# Shaping a helical minibinder against NrdI

NrdI is a small flavodoxin-like protein that helps activate class Ib ribonucleotide reductase. The site in question was built mostly from loops, with one short helical turn.

Target sequence: MKQILKSKVKSMYIYYDSKTGNVERFIKKMQAQRPDWHFIKINPTMVIKNEGHFLTFTTKIGEIPVTTNEFLQNENNSKLLKSVSSSGNRNWGQFFALAADKIQQKYGIPVLMKFELSGTSTEVENYIDYLENN

Starting 72-residue binder: SAAREIRRSLREISRLASGDENAKRYFSDFFKAFLAGDDDIMERAANKLVEINPEFRPLFQAFIPAVVKLSQ

This is the structural model for those sequences.
């Protein structure tokens, strides 16, 4: 039985932005469960080649991070992203994880999930389940 | 007005913090960060206050919309 066919069917790309470590800690929890997936930290000039999902954070009480905005302004990047999800702070009420909503409005990428700070194990498992089911 | 709502909310948060020495310290941090526009420190201080007493959370949820409205 060919192992190569199995690995090609299971390719998954997660692109992410992180500043204070919350998203990166969420990603590390995902990596522990799905070490076969690709987790790629963005930079402002990166041009992606593979379709995938995007995970970011919310800055300045409801704003899109600078690096995230620069990355998404390239249509070659934004068109390959099937979803956006964001870390946030529930103490901010209606501004919780609002970067995801603003990204959907500005770039047309559908919101998938919002989580608090670095995320719970349940939030990580739910995100993985969402990604597997699209 | 938004300014009046902000002052009212800060007074309520300060009053709740007055019952605990650590909460007084975190509120001082929060207020200094608010005046300085440092949202990372504001967030950390708010999280610490809510850890001490969950009743801080609805007070922040009332305060933040007033701040955003004033900044517009």
């Amino acid at each position: 039985m060919k192992q190569i066919l199995k690995s090609k069917v299971k390719s998954m790309y997660i692109y992410y932005d992180s500043k204070t470590g919350n998203v990166e800690r969420f990603i590390k929890k995902m990596q522990a469960q799905r070490p076969d997936w690709h987790f790629i930290k963005i930079n402002p000039t990166m041009v992606i080649k593979n379709e995938g999902h995007f995970l970011t954070f919310t800055t300045k009480i409801g704003e899109i991070p600078v690096t995230t905005n620069e990355f998404l302004q390239n249509e070659n990047n934004s068109k390959l992203l099937k979803s956006v999800s964001s870390s946030g702070n529930r103490n901010w009420g209606q501004f919780f994880a609002l970067a995801a909503d603003k990204i959907q409005q500005k770039y047309g990428i559908p919101v998938l999930m919002k989580f608090e700070l670095s995320g719970t194990s349940t939030e990580v498992e739910n995100y993985i389940d969402y990604l597997e089911n699209n | 007005s938004a300014a009046r709502e902000i002052r009212r909310s800060l007074r309520e948060i300060s009053r709740l913090a007055s019952g605990d020495e650590n909460a007084k310290r975190y509120f001082s941090d929060f207020f200094k960060a608010f005046l300085a526009g440092d949202d990372d420190i504001m967030e950390r201080a708010a999280n610490k206050l809510v850890e001490i007493n969950p009743e801080f959370r609805p007070l922040f949820q009332a305060f933040i919309p007033a701040v955003v409205k004033l900044s517009q």

The site took in NrdI's T58–I61 loop, its N89–F95 stretch, and nearby K19, T20, E116 and L117. The binder faced it with helix 3 (including positions 39–50) and helix 4 (including 55–68). All structures and binding effects here come from computation, with nothing measured.

Each round edited the working design, the best so far. Edited residues are always the binder's, and their contact partners are NrdI's.

## Helices 3 and 4 across the site

Round 1 combined S9L, D39E, E43D and F56L. D39 had hydrogen-bonded to the target's K60 backbone, and E43 to N89 while resting on W92; the other two had no steady contact. Predicted binding after these edits was much weaker, and no reliable pose emerged. The damage could not be assigned to any one edit.

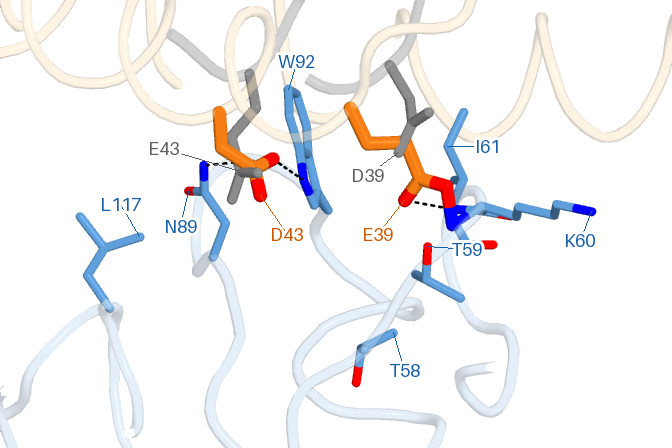
E43D and D39E near NrdI's K60, N89 and W92, with old side chains gray, new ones orange and target residues blue. Throughout, dashed lines are the polar contacts of just the one model drawn; the discussion ignores those that don't recur across predictions.

Round 2 tried Q61H, where the glutamine had hydrogen-bonded to R90's backbone and lain against N91 and G93. Binding was predicted to hold about level. Histidine, also a hydrogen-bond donor, reproduced those contacts, but the starting sequence remained the working design.

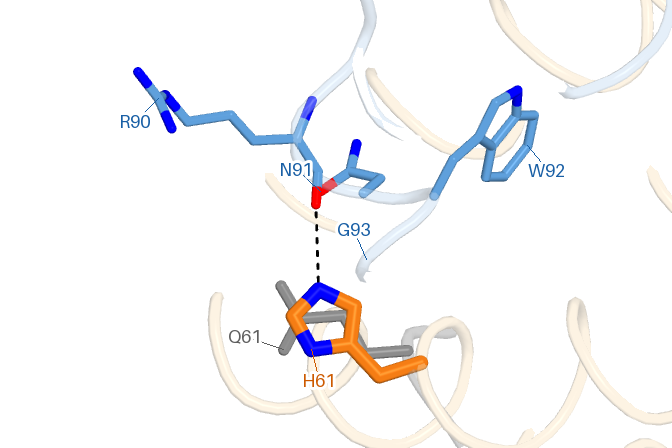
Q61H beside the target's R90, N91 and G93.

Round 3 made E43Y, A46Y, Q61N and I64K. E43 and A46 had leaned on W92, Q61 had reached R90, and I64 had nestled among the target's I61, W92 and F95. The computed change in binding was a large decrease, with no dependable placement. Crowding W92 and putting charge into a greasy patch were both plausible causes.

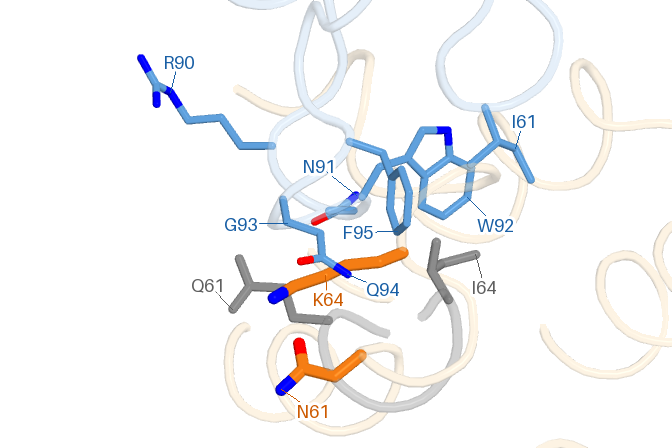
I64K and Q61N, overlaid on the earlier pose, near NrdI's R90, W92 and F95.

## Around N89 and N91

Round 4's N47L replaced an asparagine that hydrogen-bonded to N89 and N91. Predicted binding was weaker, and the pose became uncertain. Leucine cannot make those bonds, which probably mattered while this design had few other polar links to the pair.

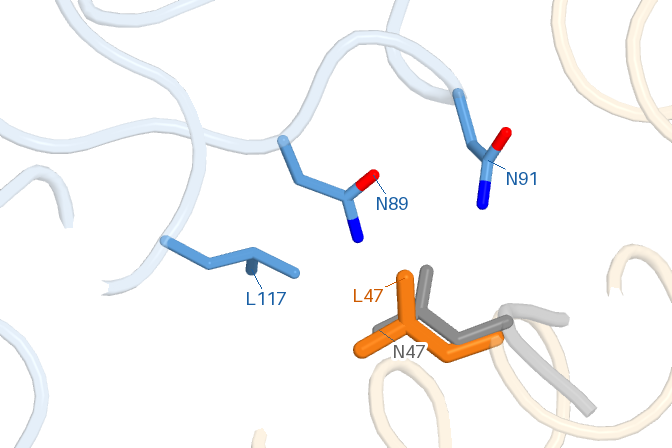
N47L with the target's N89, N91 and L117.

Round 5 made F60L, at a phenylalanine that only grazed N91. Modelled binding stayed about the same, and the edit was not kept. Leucine settled against N91 and the binder's M42 gained contacts, but I64 lost F95, perhaps an even trade.

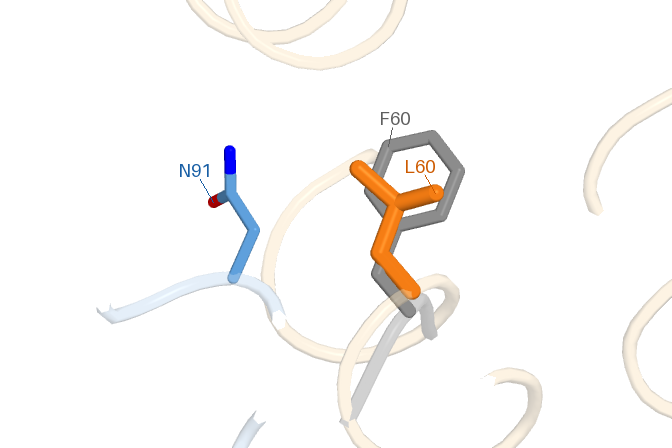
F60L next to NrdI's N91.

Round 6 joined A46S, N47K and Q61H. A46 had touched W92, N47 had bonded to N89 and N91, and Q61 to R90's backbone. The computed change in binding was a large increase, and this became the working design. S46 hydrogen-bonded to both asparagines while still touching W92, apparently taking over N47's job, and K47 lay against L117. H61 again mimicked glutamine. Its neutral showing alone suggested that the gain came from the other two edits, though neither was isolated.

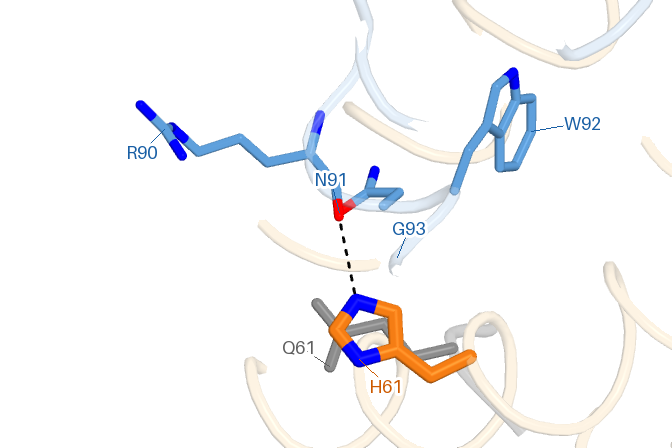
Q61H among the target's R90, N91, W92 and G93.

## From the K60 loop to the F95 patch

Round 7 tested D39E alone, lengthening the side chain that bonded to the target's K60 backbone. Predicted binding after the edit was weaker. Glutamate kept that bond and added one to T59, but the binder's D40 lost its salt bridge to K19. In this setting, the exchange seemed unfavorable.

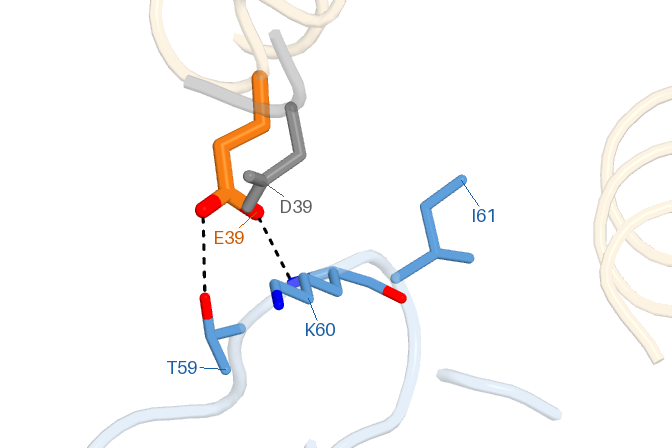
D39E along NrdI's T59, K60 and I61.

Round 8 brought M42I, F60Y, P65D and V67S. M42 had rested on the target's I61 and W92, F60 on N91 and P65 on F95, while V67 had no steady partner. Binding was predicted to worsen sharply, and no pose was trustworthy. A carboxylate beside F95 was one suspect among several.

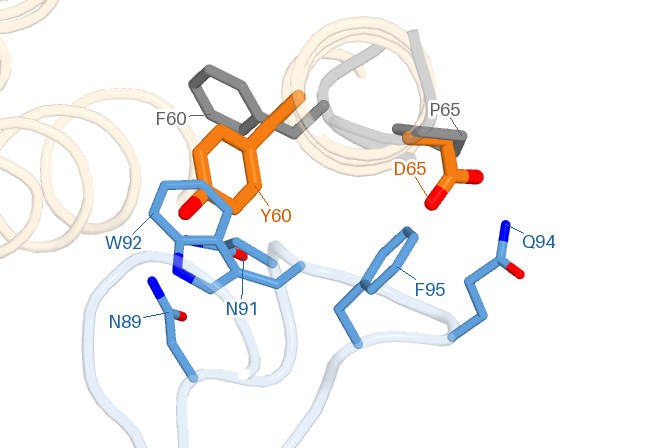
F60Y and P65D, superimposed on the earlier pose, near the target's N91, W92 and F95.

Round 9 made K47M, R57Q and V68F, at residues touching L117, N91 and F95 respectively. The computed change in binding was a steep drop. Each replacement kept the same partner, so the contacts did not explain it, although two positive charges had been removed near the acidic E116.

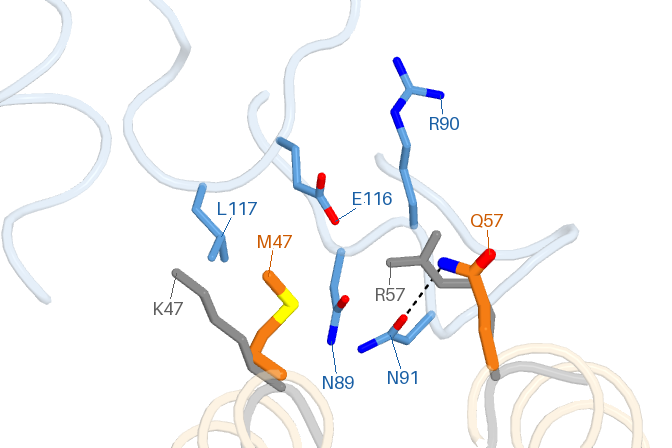
K47M and R57Q near NrdI's N91, E116 and L117.

Round 10 introduced E43A, S46A and P65A. E43 had lain against N89 and L117, S46 had bonded to N89 and N91, and P65 had touched F95. Predicted binding was far weaker, with no convincing pose. Losing serine's hydroxyl likely contributed, since N47 was no longer there to cover for it.

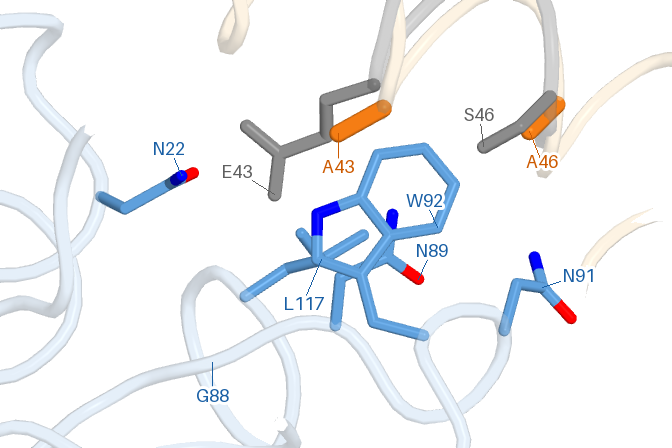
S46A and E43A by the target's N89, N91, W92 and L117.

## N91 and the edge at E116

Round 11 tried V50T, where valine had only brushed N91. Binding was predicted to improve, and the edit joined the working design. Threonine hydrogen-bonded to N91, while the binder's R57 met R90 and regained a salt bridge to E116 that it had lost in round 6. Threonine's valine-like shape probably let it add a hydroxyl with little disruption.

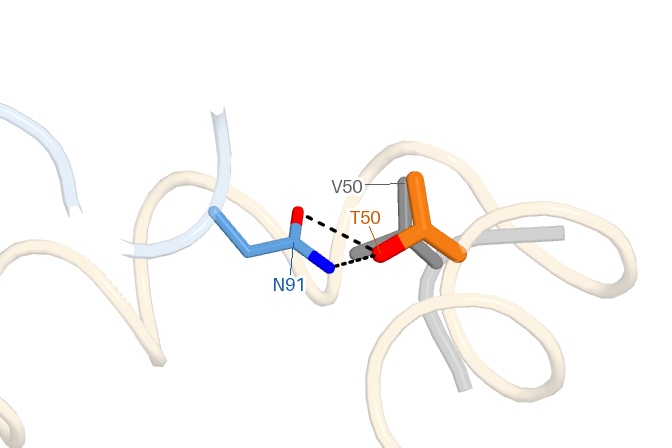
V50T beside NrdI's N91.

Round 12 combined D39K, T50S, R57H and I64M. The old residues had engaged the target's K60 (D39), N91 (T50 and R57), R90 and E116 (R57), and the hydrophobic patch (I64). The computed change in binding was a decrease. The binder adopted a different pose in which none of the four held a steady contact, possibly because several anchors had changed together.

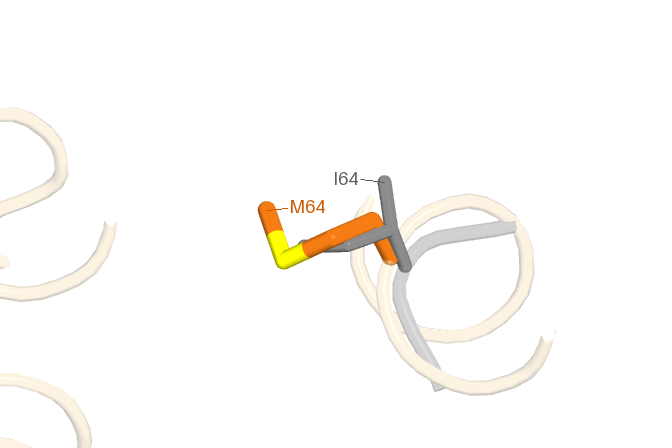
I64M, with the old binder laid onto the new pose and no target residue near enough to draw.

Round 13 made N22D, D39E, E43N and E55A. D39 had bonded to the target's K60 and E43 had leaned on N89 and L117; N22 and E55 had no steady contact. Predicted binding was stronger, and all four edits were carried forward. N43 hydrogen-bonded to N89, K47 formed a salt bridge with E116, and V67 and V68 reached the target's I61. E39 again gained T59 as D40 lost K19. Because D39E alone had fared worse, its companions presumably offset it or changed its setting.

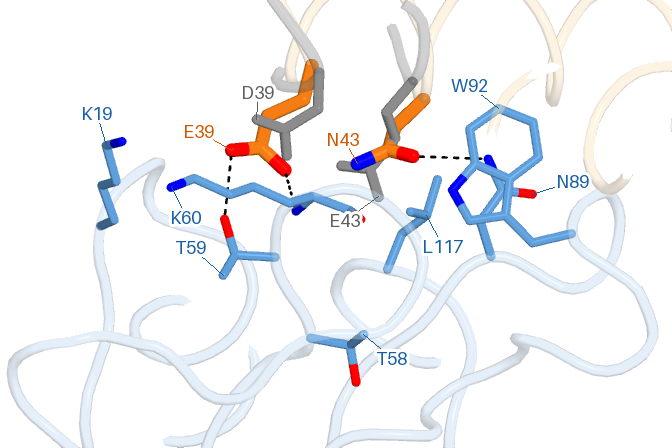
E43N and D39E near the target's T59, K60, N89 and L117.

Round 14's K47L replaced the lysine that paired with E116 and touched L117. Binding was predicted to stay roughly level, so lysine remained. Leucine lost the salt bridge but lay against N89, E116 and L117. Unlike in round 4, S46 was now present to bond with the asparagines, which may explain why leucine was tolerated.

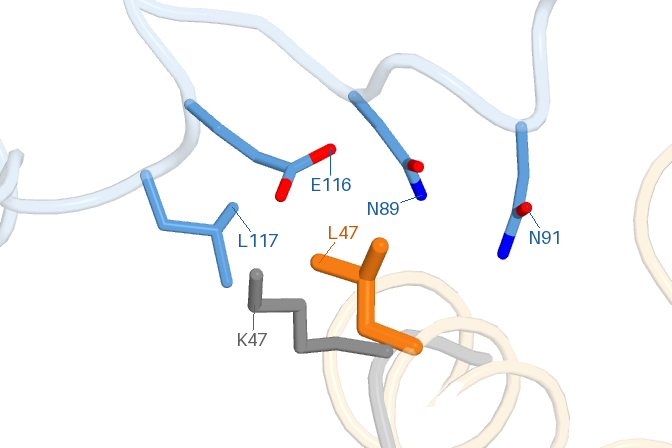
K47L with NrdI's N89, E116 and L117.

Round 15 made K47E, R57Q and P65I, changing both of E116's salt-bridge partners and a proline that touched F95. The computed change in binding was a large decrease. Both bridges vanished, I65 made only glancing contact, and the binder's S46 and H61 lost hydrogen bonds to N91 and R90. Repulsion between E47 and E116 may have contributed.

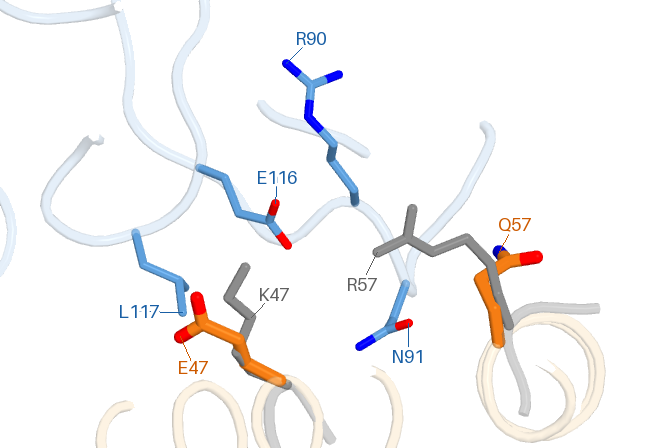
K47E and R57Q near the target's R90, N91 and E116.

## Helix 3 from N89 to T59

Round 16 tried N43M, S46H and V67M. N43 had bonded to N89, S46 to N89 and N91, and V67 had touched the target's I61. Predicted binding was much weaker, and the binder could not be placed reliably. As with tyrosine in round 3, a ring at position 46 may have been too bulky.

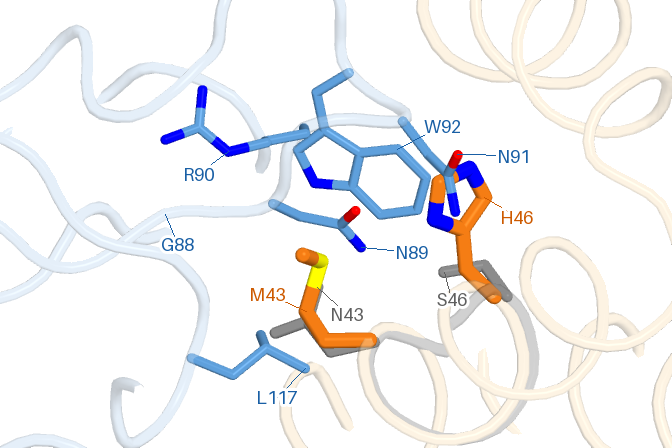
S46H and N43M, overlaid on the earlier pose, by NrdI's N89, N91 and W92.

Round 17 combined S18A, F34Y, E39D and N43S. The first two positions had no steady contact; E39 had bonded to the target's T59 and K60, and N43 to N89 while touching L117. Binding was predicted to worsen. S43 kept N89 and the D40–K19 bridge returned, but the T59 bond, position 43's L117 contact and both valines' contacts with I61 disappeared. Those losses may have outweighed the restored bridge.

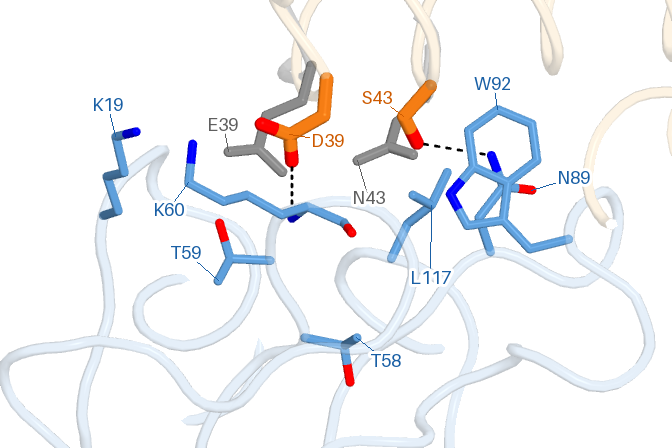
E39D and N43S near the target's K19, T59, K60 and N89.

## What NrdI wants from a binder

The best design came from round 13, with a confidently modelled interface and far stronger predicted binding than the start. It carried N22D, D39E, E43N, A46S, N47K, V50T, E55A and Q61H.

Final sequence: SAAREIRRSLREISRLASGDEDAKRYFSDFFKAFLAGDEDIMNRASKKLTEINPAFRPLFHAFIPAVVKLSQ

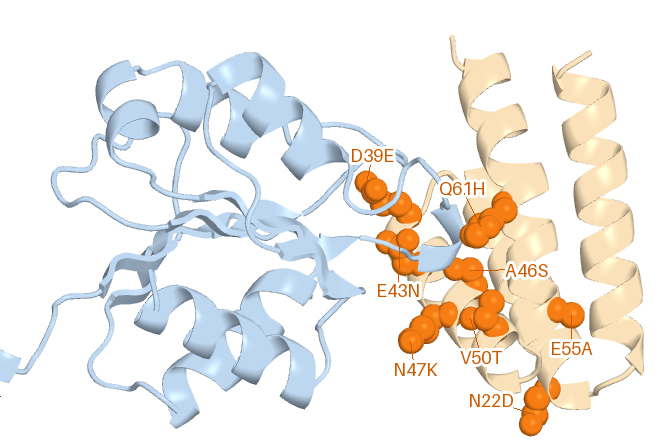
The final complex, with NrdI pale blue, the binder pale orange and side chains that differ from the start as orange spheres.

The predictions favored compact polar side chains facing NrdI's N89 and N91, with serine at binder position 46 and asparagine at 43. Threonine at 50 helped, although its bond to N91 was not among the final contacts. Either histidine or glutamine at 61 served R90's backbone.

Near E116, they favored keeping arginine at 57, with lysine or, once S46 was present, leucine at 47. An acid at 39 held the target's K60 backbone, its better length seemingly depending on context. The binder's F30, M42, I64, P65, V67 and V68 provided a nonpolar surface for the target's I61, W92 and F95.

On the less certain evidence of combined edits, the predictions argued against bulk at 46, charge at 64 or 65, and removing both positive charges beside E116.